Target, a TonB C-terminal domain-containing protein from Flavobacterium (possibly one domain of it): MKKILTLMIIIFVNVLSAQNSEELSPYQKVLYTVDNIQVAPEFTGGEKKFDEYVRTNFTNSKGIKGTEISASFIVEMDGTVSNVEIIKADNVGSGKELKRVLKMSPKWLQGEHEGYHVRTKLKYTFKV

Starting design, a 92-residue minibinder: DSPFERGLETYRSYLDEAKKLAREKDPELLPPLDAFENYYNMIVKYSHIFEMYIKGEGVEEEELREWLRKRLITFYAGIAFLRIILEYLKSQ

Here is the predicted structure of the unmutated complex.
């Protein structure tokens, strides 16, 4: 009985050791939200400055005043904005315009979790 | 009190008891039990990512999903194996 148990242990320990030595950077691939991150990403100057950036760069003639456009995007580990997707827009033109403005965003201060720079998905609503 | 959190507690508890009994009854099992402990520490290091994966949140990349899945399977197999080791040690 002990000889069989010892053989089974050796085999399993080899599996444990192989998996424990296998390198992958889970923090580089996982996608956080503001609800589950320790330090959320921040636009330089905060939300007010981001609102000003969007308003300054959004072409007024492509929006319908009094409406809202919602989008999501990712702040990458280096602070760049990627994966801009429109969630809600009253027309295709206004959605495309917000997407254009968000895609050209300056770099953000990136999110952090457990001392790592991480990817964070944000939701943003613009009031035209 | 997710099943994963209970699994962490169970693994830790079985590991601690197995190490105590091994010191008394079969010290040759202590080095292998260190490997179980090193594996536990790795699972704890990434425990919140394992939780995200289990909940279906934020883990979409296929390579990461497979990495996590394989380790969850091995982790639960490890709990079962620690129980077998405990029963052996108690019988000594």
């Amino acid at each position: 009985m002990k000889k069989i148990l010892t053989l089974m242990i050796i085999i399993f320990v080899n599996v444990l050791s192989a998996q424990n030595s296998e390198e992958l950077s889970p923090y580089q691939k996982v996608l956080y939200t503001v609800d589950n991150i320790q330090v959320a990403p921040e636009f330089t100057g905060g939300e007010k400055k981001f609102d000003e950036y969007v308003r300054t760069n959004f072409t007024n003639s492509k929006g319908i005043k009094g409406t809202e456009i919602s989008a999501s995007f990712i702040v990458e580990m280096d602070g760049t904005v990627s994966n801009v997707e429109i969630i809600k827009a009253d027309n295709v033109g206004s959605g495309k315009e917000l997407k254009r403005v968000l895609k050209m965003s300056p770099k953000w201060l990136q999110g952090e979790h457990e001392g790592y720079h991480v990817r964070t998905k944000l939701k943003y609503t613009f009031k035209v | 009190d997710s099943p994963f959190e209970r699994g962490l507690e169970t693994y830790r508890s079985y590991l601690d008891e197995a190490k105590k009994l091994a010191r008394e009854k079969d010290p040759e099992l202590l080095p292998p039990l260190d490997a179980f402990e090193n594996y536990y520490n790795m699972i704890v290091k990434y425990s919140h990512i394992f939780e995200m994966y289990i909940k279906g949140e934020g883990v979409e990349e296929e390579e990461l999903r497979e990495w996590l899945r394989k380790r969850l399977i091995t982790f639960y197999a490890g709990i079962a194996f620690l129980r077998i080791i405990l029963e052996y040690l108690k019988s000594q």

The site runs from the target's largely hydrophobic N-terminal helix (Lys2 to Gln19), past Glu22, to a stretch containing Pro26, Tyr27, Lys29, Val30 and Tyr32, with His113 nearby. The binder covers it with helices 2 and 3 and adjoining loops. All structures and binding outcomes here are computed predictions, and none comes from an experiment.

## Mutant 1: F81L

F81L, in binder helix 3, is predicted to leave binding as it is. Leucine meets target Met8, Ile9 and Phe12 just as phenylalanine does, suggesting that this greasy patch does not require an aromatic partner. The starting sequence remains the working design.

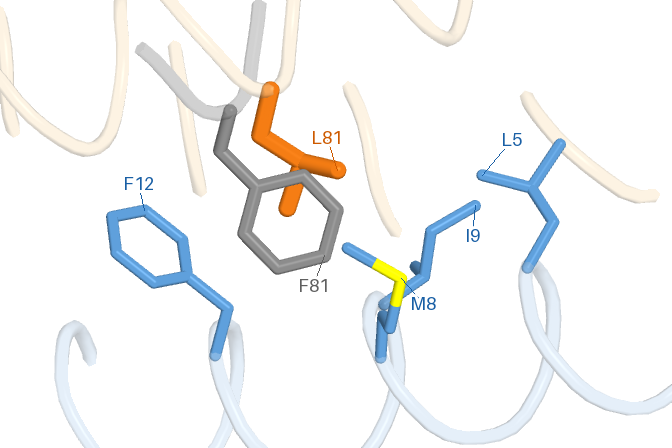
F81L beside target Leu5, Met8, Ile9 and Phe12, with the old side chain gray, the new one orange and target residues blue. Dashes in these pictures mark polar contacts in a single prediction; the text goes by what most predictions agree on, which may be fewer bonds.

## Mutant 2: E63K and F81I

With E63K and F81I, both in helix 3, predicted affinity stays near that of the working design. Binder residue 63 loses its salt bridge to target Lys29, but binder Glu61 forms one instead. Ile81 keeps target Met8 and Phe12 while losing Ile9, and binder Ile84 now reaches Met8. These new contacts may offset the losses. Neither edit is kept.

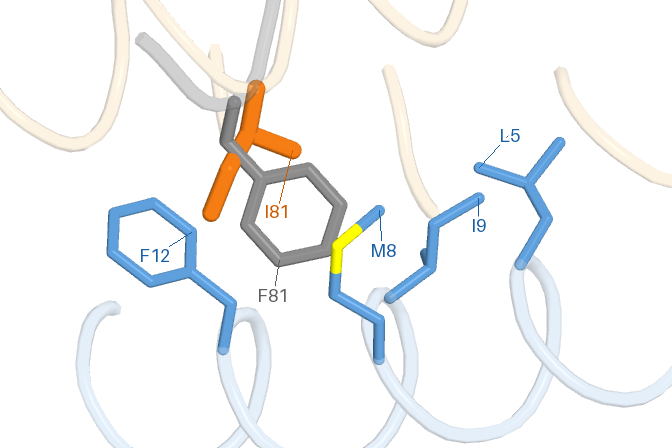
F81I with target Leu5, Met8, Ile9 and Phe12.

## Mutant 3: R71M and A77R

Under R71M and A77R, in helix 3, modelled binding is preserved. Met71 still rests against target Gln19, but lacks arginine's hydrogen bond to that residue's backbone and its salt bridge to Glu22. Arg77 touches target Phe12 as alanine did, and binder Lys70 gains contact with Gln19. Arginine's polar contacts at position 71 appear dispensable in this combination. The working design is unchanged.

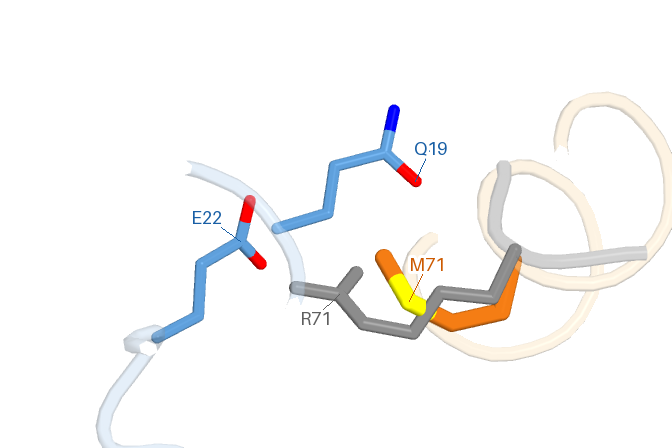
R71M with target Gln19 and Glu22.

## Mutant 4: E61D and F81L

The mutant combining E61D and F81L is predicted to bind better than the working design. In the loop before helix 3, binder Glu61 merely lies against target Lys29, whereas the shorter aspartate also forms a salt bridge with it. Leu81 retains target Met8, Ile9 and Phe12. Since F81L alone is neutral, the new charge pair is the likelier source of the gain. Both edits are carried forward.

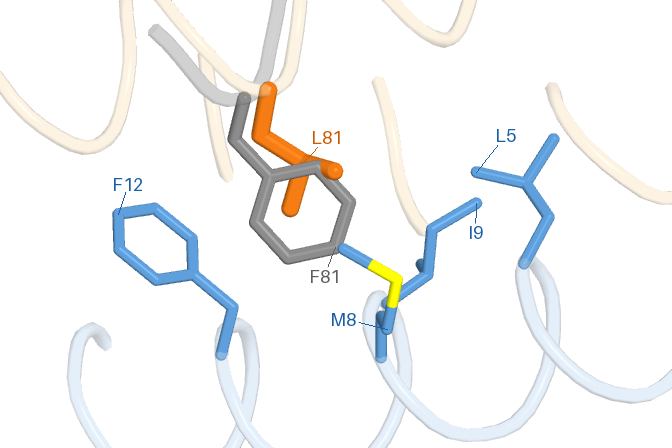
F81L with target Leu5, Met8, Ile9 and Phe12.

## Mutant 5: V59T

V59T, in the same binder loop, strengthens predicted binding. Valine and threonine both only graze target Val30, so direct contact does not explain the result. Elsewhere, binder Glu63 settles against target Lys29 and binder Lys70 against Gln19, which may reflect a small shift in fit. The edit joins the working design.

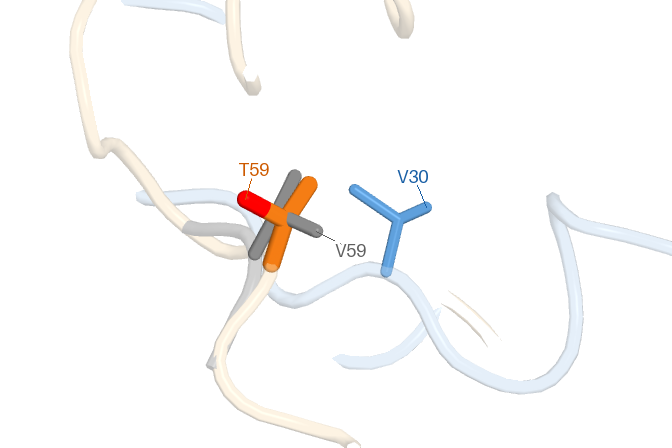
V59T with target Val30.

## Mutant 6: N38D

With N38D, in helix 2, computed affinity is essentially unchanged. Both side chains make only glancing contact with target Asn20, so the added negative charge probably has little to act on. The edit is not retained.

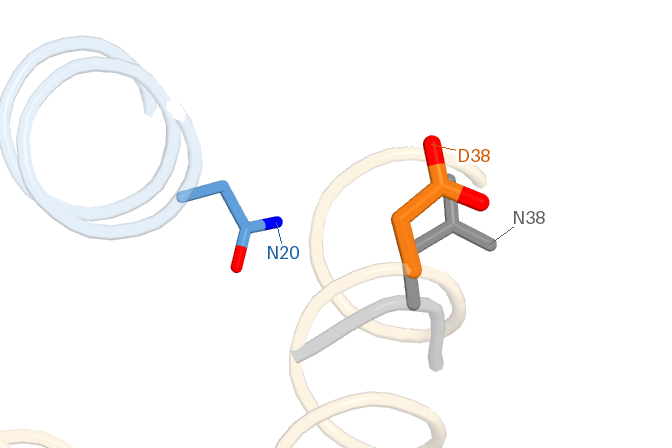
N38D with target Asn20.

## Mutant 7: F36M and H48S

Under F36M and H48S, both in helix 2, predicted binding is improved. Met36 keeps target Phe12 but gives up Leu16. Binder His48 lies against target Tyr27, Tyr32 and His113 and hydrogen-bonds to the latter two; serine trades all this for a hydrogen bond to target Glu114. Binder Ala35, Glu63 and Ala77 also lose packing against target Val13, Lys29 and Phe12, respectively. The leaner interface does not readily explain the gain, and neither edit can be credited separately. Both are carried forward.

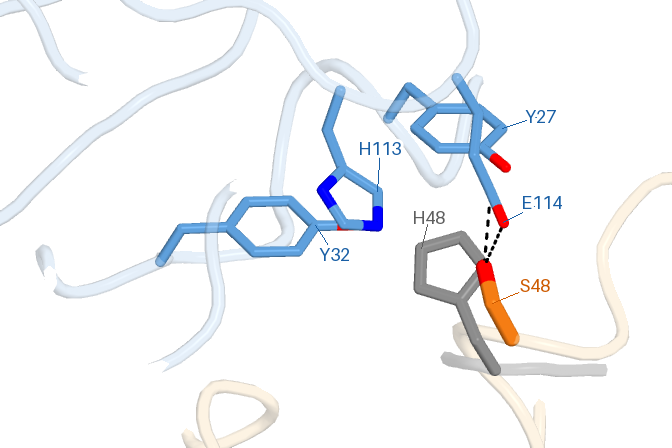
H48S with target Tyr27, Tyr32, His113 and Glu114.

## Mutant 8: D26S and M52R

The mutant carrying D26S and M52R is predicted to bind far worse than the working design. In the loop before helix 2, Ser26 loses aspartate's salt bridge to target Lys2. In helix 2, Arg52 keeps target Tyr32 and hydrogen-bonds to the Leu31 backbone, but loses methionine's contact with Val30. The broken charge pair and the charged group at a nonpolar patch could each contribute. Both edits are discarded.

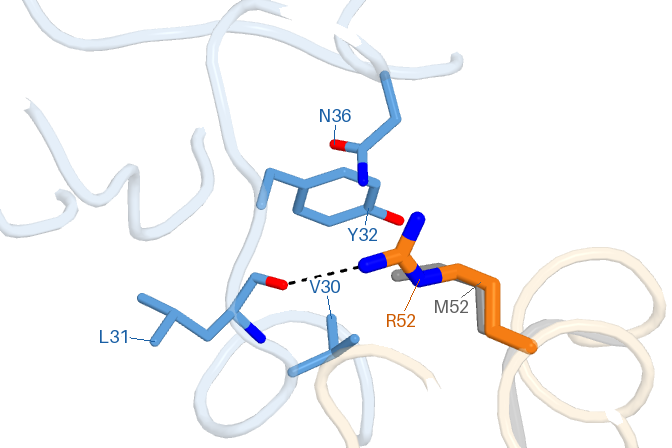
M52R with target Val30, Leu31, Tyr32 and Asn36.

## Mutant 9: E5M and L81M

E5M and L81M together leave predicted binding about level. Binder position 5, in helix 1, has no stable contact with the target either way. Met81 holds target Met8 and Phe12 but not Ile9, again suggesting that several hydrophobic shapes fit here. The working design stands.

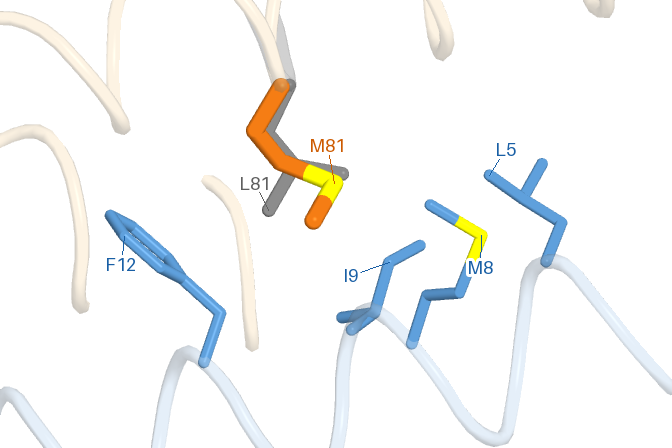
L81M with target Leu5, Met8, Ile9 and Phe12.

## Mutant 10: K45I and Y46W

With K45I and Y46W, in helix 2, computed affinity declines. Binder Lys45 brushes target Tyr27 and Tyr116, while isoleucine makes no lasting contact. Trp46 meets target Pro26 and Tyr27 as tyrosine does, so its larger ring finds no new partner. These small differences leave the cause unclear, and neither edit is kept.

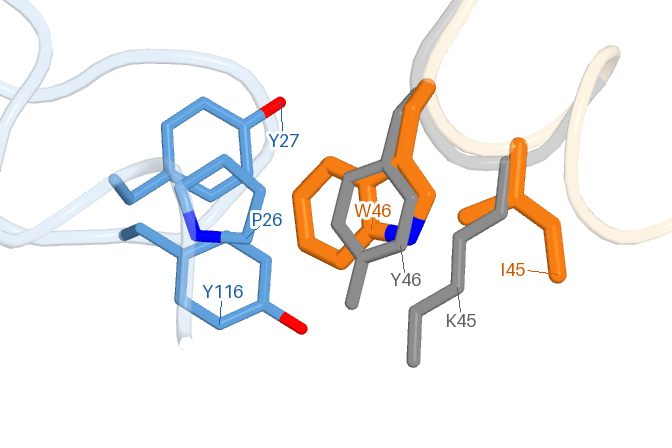
Y46W and K45I with target Pro26, Tyr27 and Tyr116.

## Mutant 11: S48I and R71N

Under S48I and R71N, modelled binding is severely impaired. Ile48 cannot make serine's hydrogen bond to target Glu114 and only skims His113. Asn71 hydrogen-bonds to target Gln19 but loses arginine's packing there and its salt bridge to Glu22.

Binder Lys70 also loses its salt bridge to Glu22, and binder Glu63 moves close to that like charge. Binder Tyr39 leaves target Gln19 for Phe12, while binder Lys45 gains a backbone hydrogen bond with Tyr27. Since methionine is tolerated at 71 in mutant 3, side-chain length may matter more than charge, although S48I could also be responsible. Both edits are dropped.

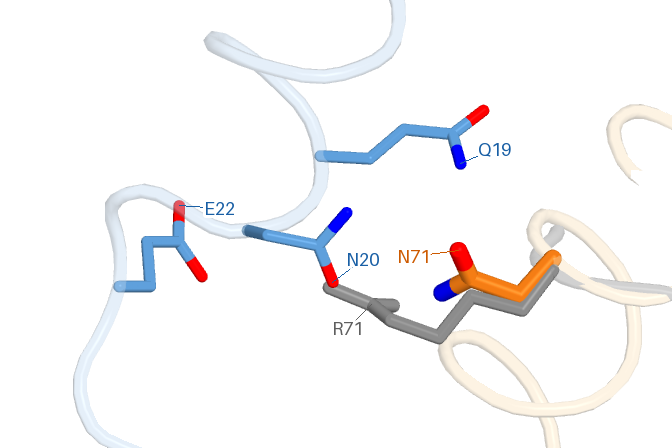
R71N with target Gln19, Asn20 and Glu22.

## Mutant 12: I49A and D61V

The mutant with I49A and D61V is predicted to bind much more weakly than the working design. Binder Ile49, in helix 2, nestles against target Pro26, Tyr27 and Val30; alanine only grazes Tyr27, Glu114 and Gly115. Val61 forfeits the salt bridge to target Lys29. Binder Ser48 also loses Glu114, and binder Met52 loses Val30 and Tyr32. This end of the interface appears to loosen, through either edit or both, and neither is kept.

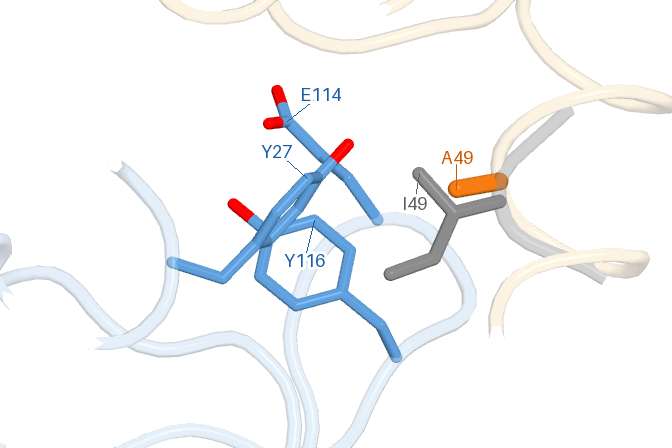
I49A with target Tyr27, Glu114 and Tyr116, with the old binder superimposed on the new pose.

## Mutant 13: L64A

L64A, in helix 3, sharply weakens predicted binding. Leucine spans target Pro26, Lys29 and Val30, whereas alanine reaches only Lys29. The backbone hydrogen bond between binder Gly58 and target Leu31 disappears, as does the contact of binder Trp67 with target Leu24. Leucine's bulk thus seems both to fill a hydrophobic space and to hold its neighbours in place. The working design keeps Leu64.

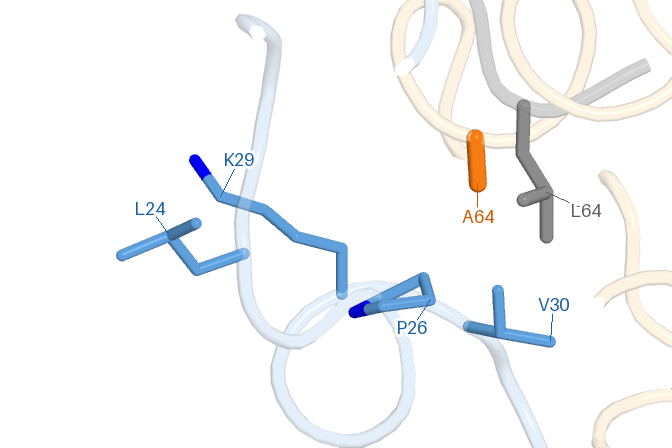
L64A with target Leu24, Pro26, Lys29 and Val30.

## Mutant 14: L29F and L64Q

With L29F and L64Q, computed affinity falls far below that of the working design. In helix 2, binder Leu29 scarcely reaches target Ile9, while phenylalanine lies against both Leu5 and Ile9. Gln64 keeps target Lys29 and hydrogen-bonds to the Pro26 backbone, but loses leucine's nonpolar contact with Pro26 and Val30. Binder Trp67 gains a hydrogen bond to the target's Leu24 backbone, and binder Glu63 loses its salt bridge to Lys29. Given the L64A result, lost hydrophobic packing is the likelier cause, though L29F is not tested alone. Neither edit is retained.

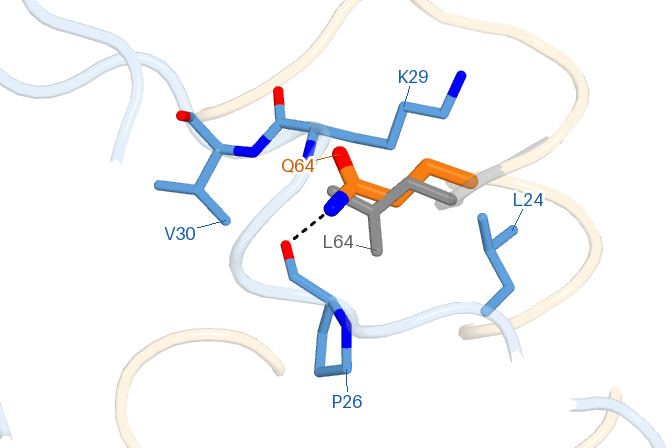
L64Q with target Leu24, Pro26, Lys29 and Val30.

## Mutant 15: I49Y and R71N

Under I49Y and R71N, predicted binding is heavily impaired. Tyr49 keeps target Val30 but loses Pro26 and Tyr27, and binder Met52 is parted from Val30, suggesting that the ring fits poorly. Asn71 hydrogen-bonds to target Gln19 and Asn20 but no longer reaches Glu22, and binder Tyr39 again loses Gln19. New contacts from binder Lys45 to target Tyr116 and binder Trp67 to Asn20 apparently do not compensate. The edits' effects cannot be separated, and both are discarded.

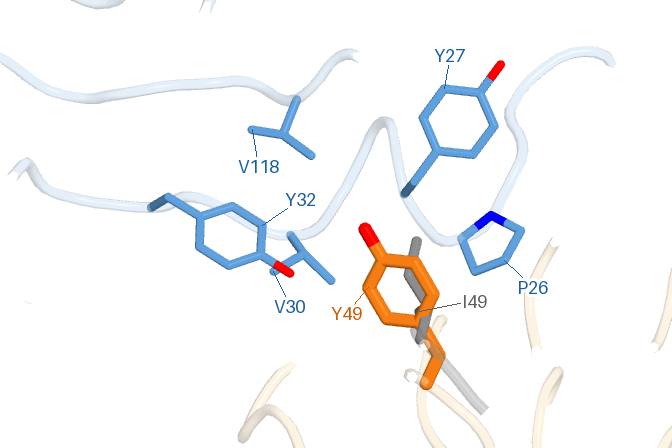
I49Y with target Pro26, Tyr27, Val30, Tyr32 and Val118.

## Mutant 16: M52G

The M52G mutant is predicted to bind far worse than the working design. Glycine has no side chain to cover target Val30 and Tyr32, and the backbone hydrogen bond from binder Gly58 to target Leu31 is lost too. Glycine may also destabilize helix 2. As with arginine here, the decline accompanies lost contact with Val30. The edit is not kept.

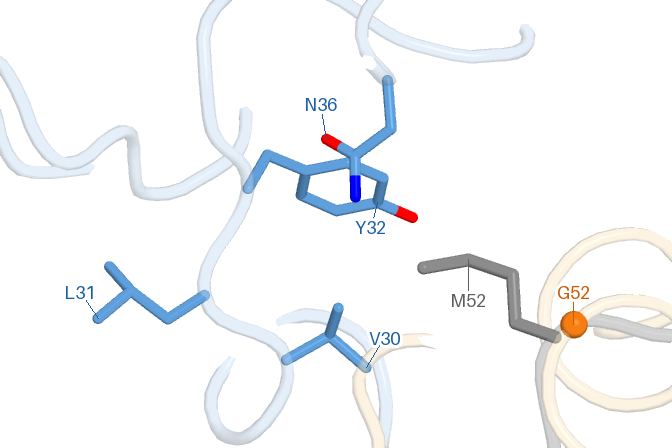
M52G with target Val30, Leu31, Tyr32 and Asn36.

## Final design

The best design overall is mutant 7, which carries F36M, H48S, V59T, E61D and F81L. It is predicted to bind far better than the starting design, and its interface is modelled with confidence.

Final sequence: DSPFERGLETYRSYLDEAKKLAREKDPELLPPLDAMENYYNMIVKYSSIFEMYIKGEGTEDEELREWLRKRLITFYAGIALLRIILEYLKSQ

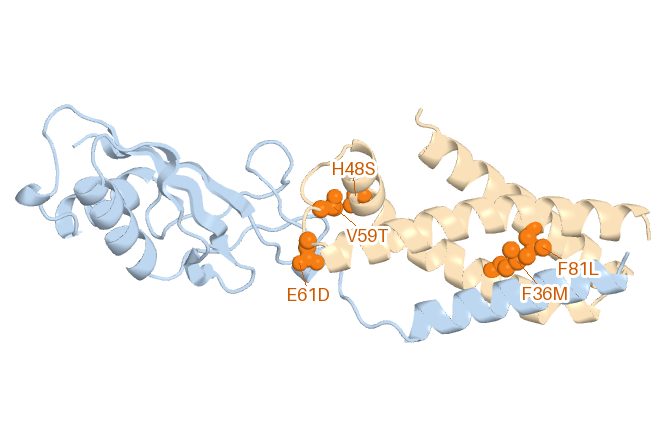
The final complex, with the target pale blue, the binder pale orange and side chains that differ from the start as orange spheres.

## What the target wants

The predictions most clearly favor close hydrophobic packing around target Pro26, Tyr27, Val30 and Tyr32. Binder Leu64 and Met52 each matter individually, and Ile49 probably does too. Medium-sized nonpolar side chains suit these positions, with Leu64 and Met52 apparently supporting the backbone hydrogen bond between binder Gly58 and target Leu31.

Around this patch, the predictions favor aspartate at binder position 61 facing target Lys29, and threonine at 59. With less certainty, they favor serine at 48 near target Glu114, a long side chain at 71 against target Gln19, and aspartate at 26 opposite target Lys2. Along the target's N-terminal helix, binder position 81 accepts phenylalanine, leucine, isoleucine or methionine, and position 36 carries methionine against Phe12.

The main changes to avoid are shrinking binder residues 49, 52 or 64, or placing polar or charged groups there, since new hydrogen bonds do not appear to replace the lost packing. Tyrosine at 49, asparagine at 71 and the K45I and Y46W pair are also disfavored, although each is seen only as part of a double mutant.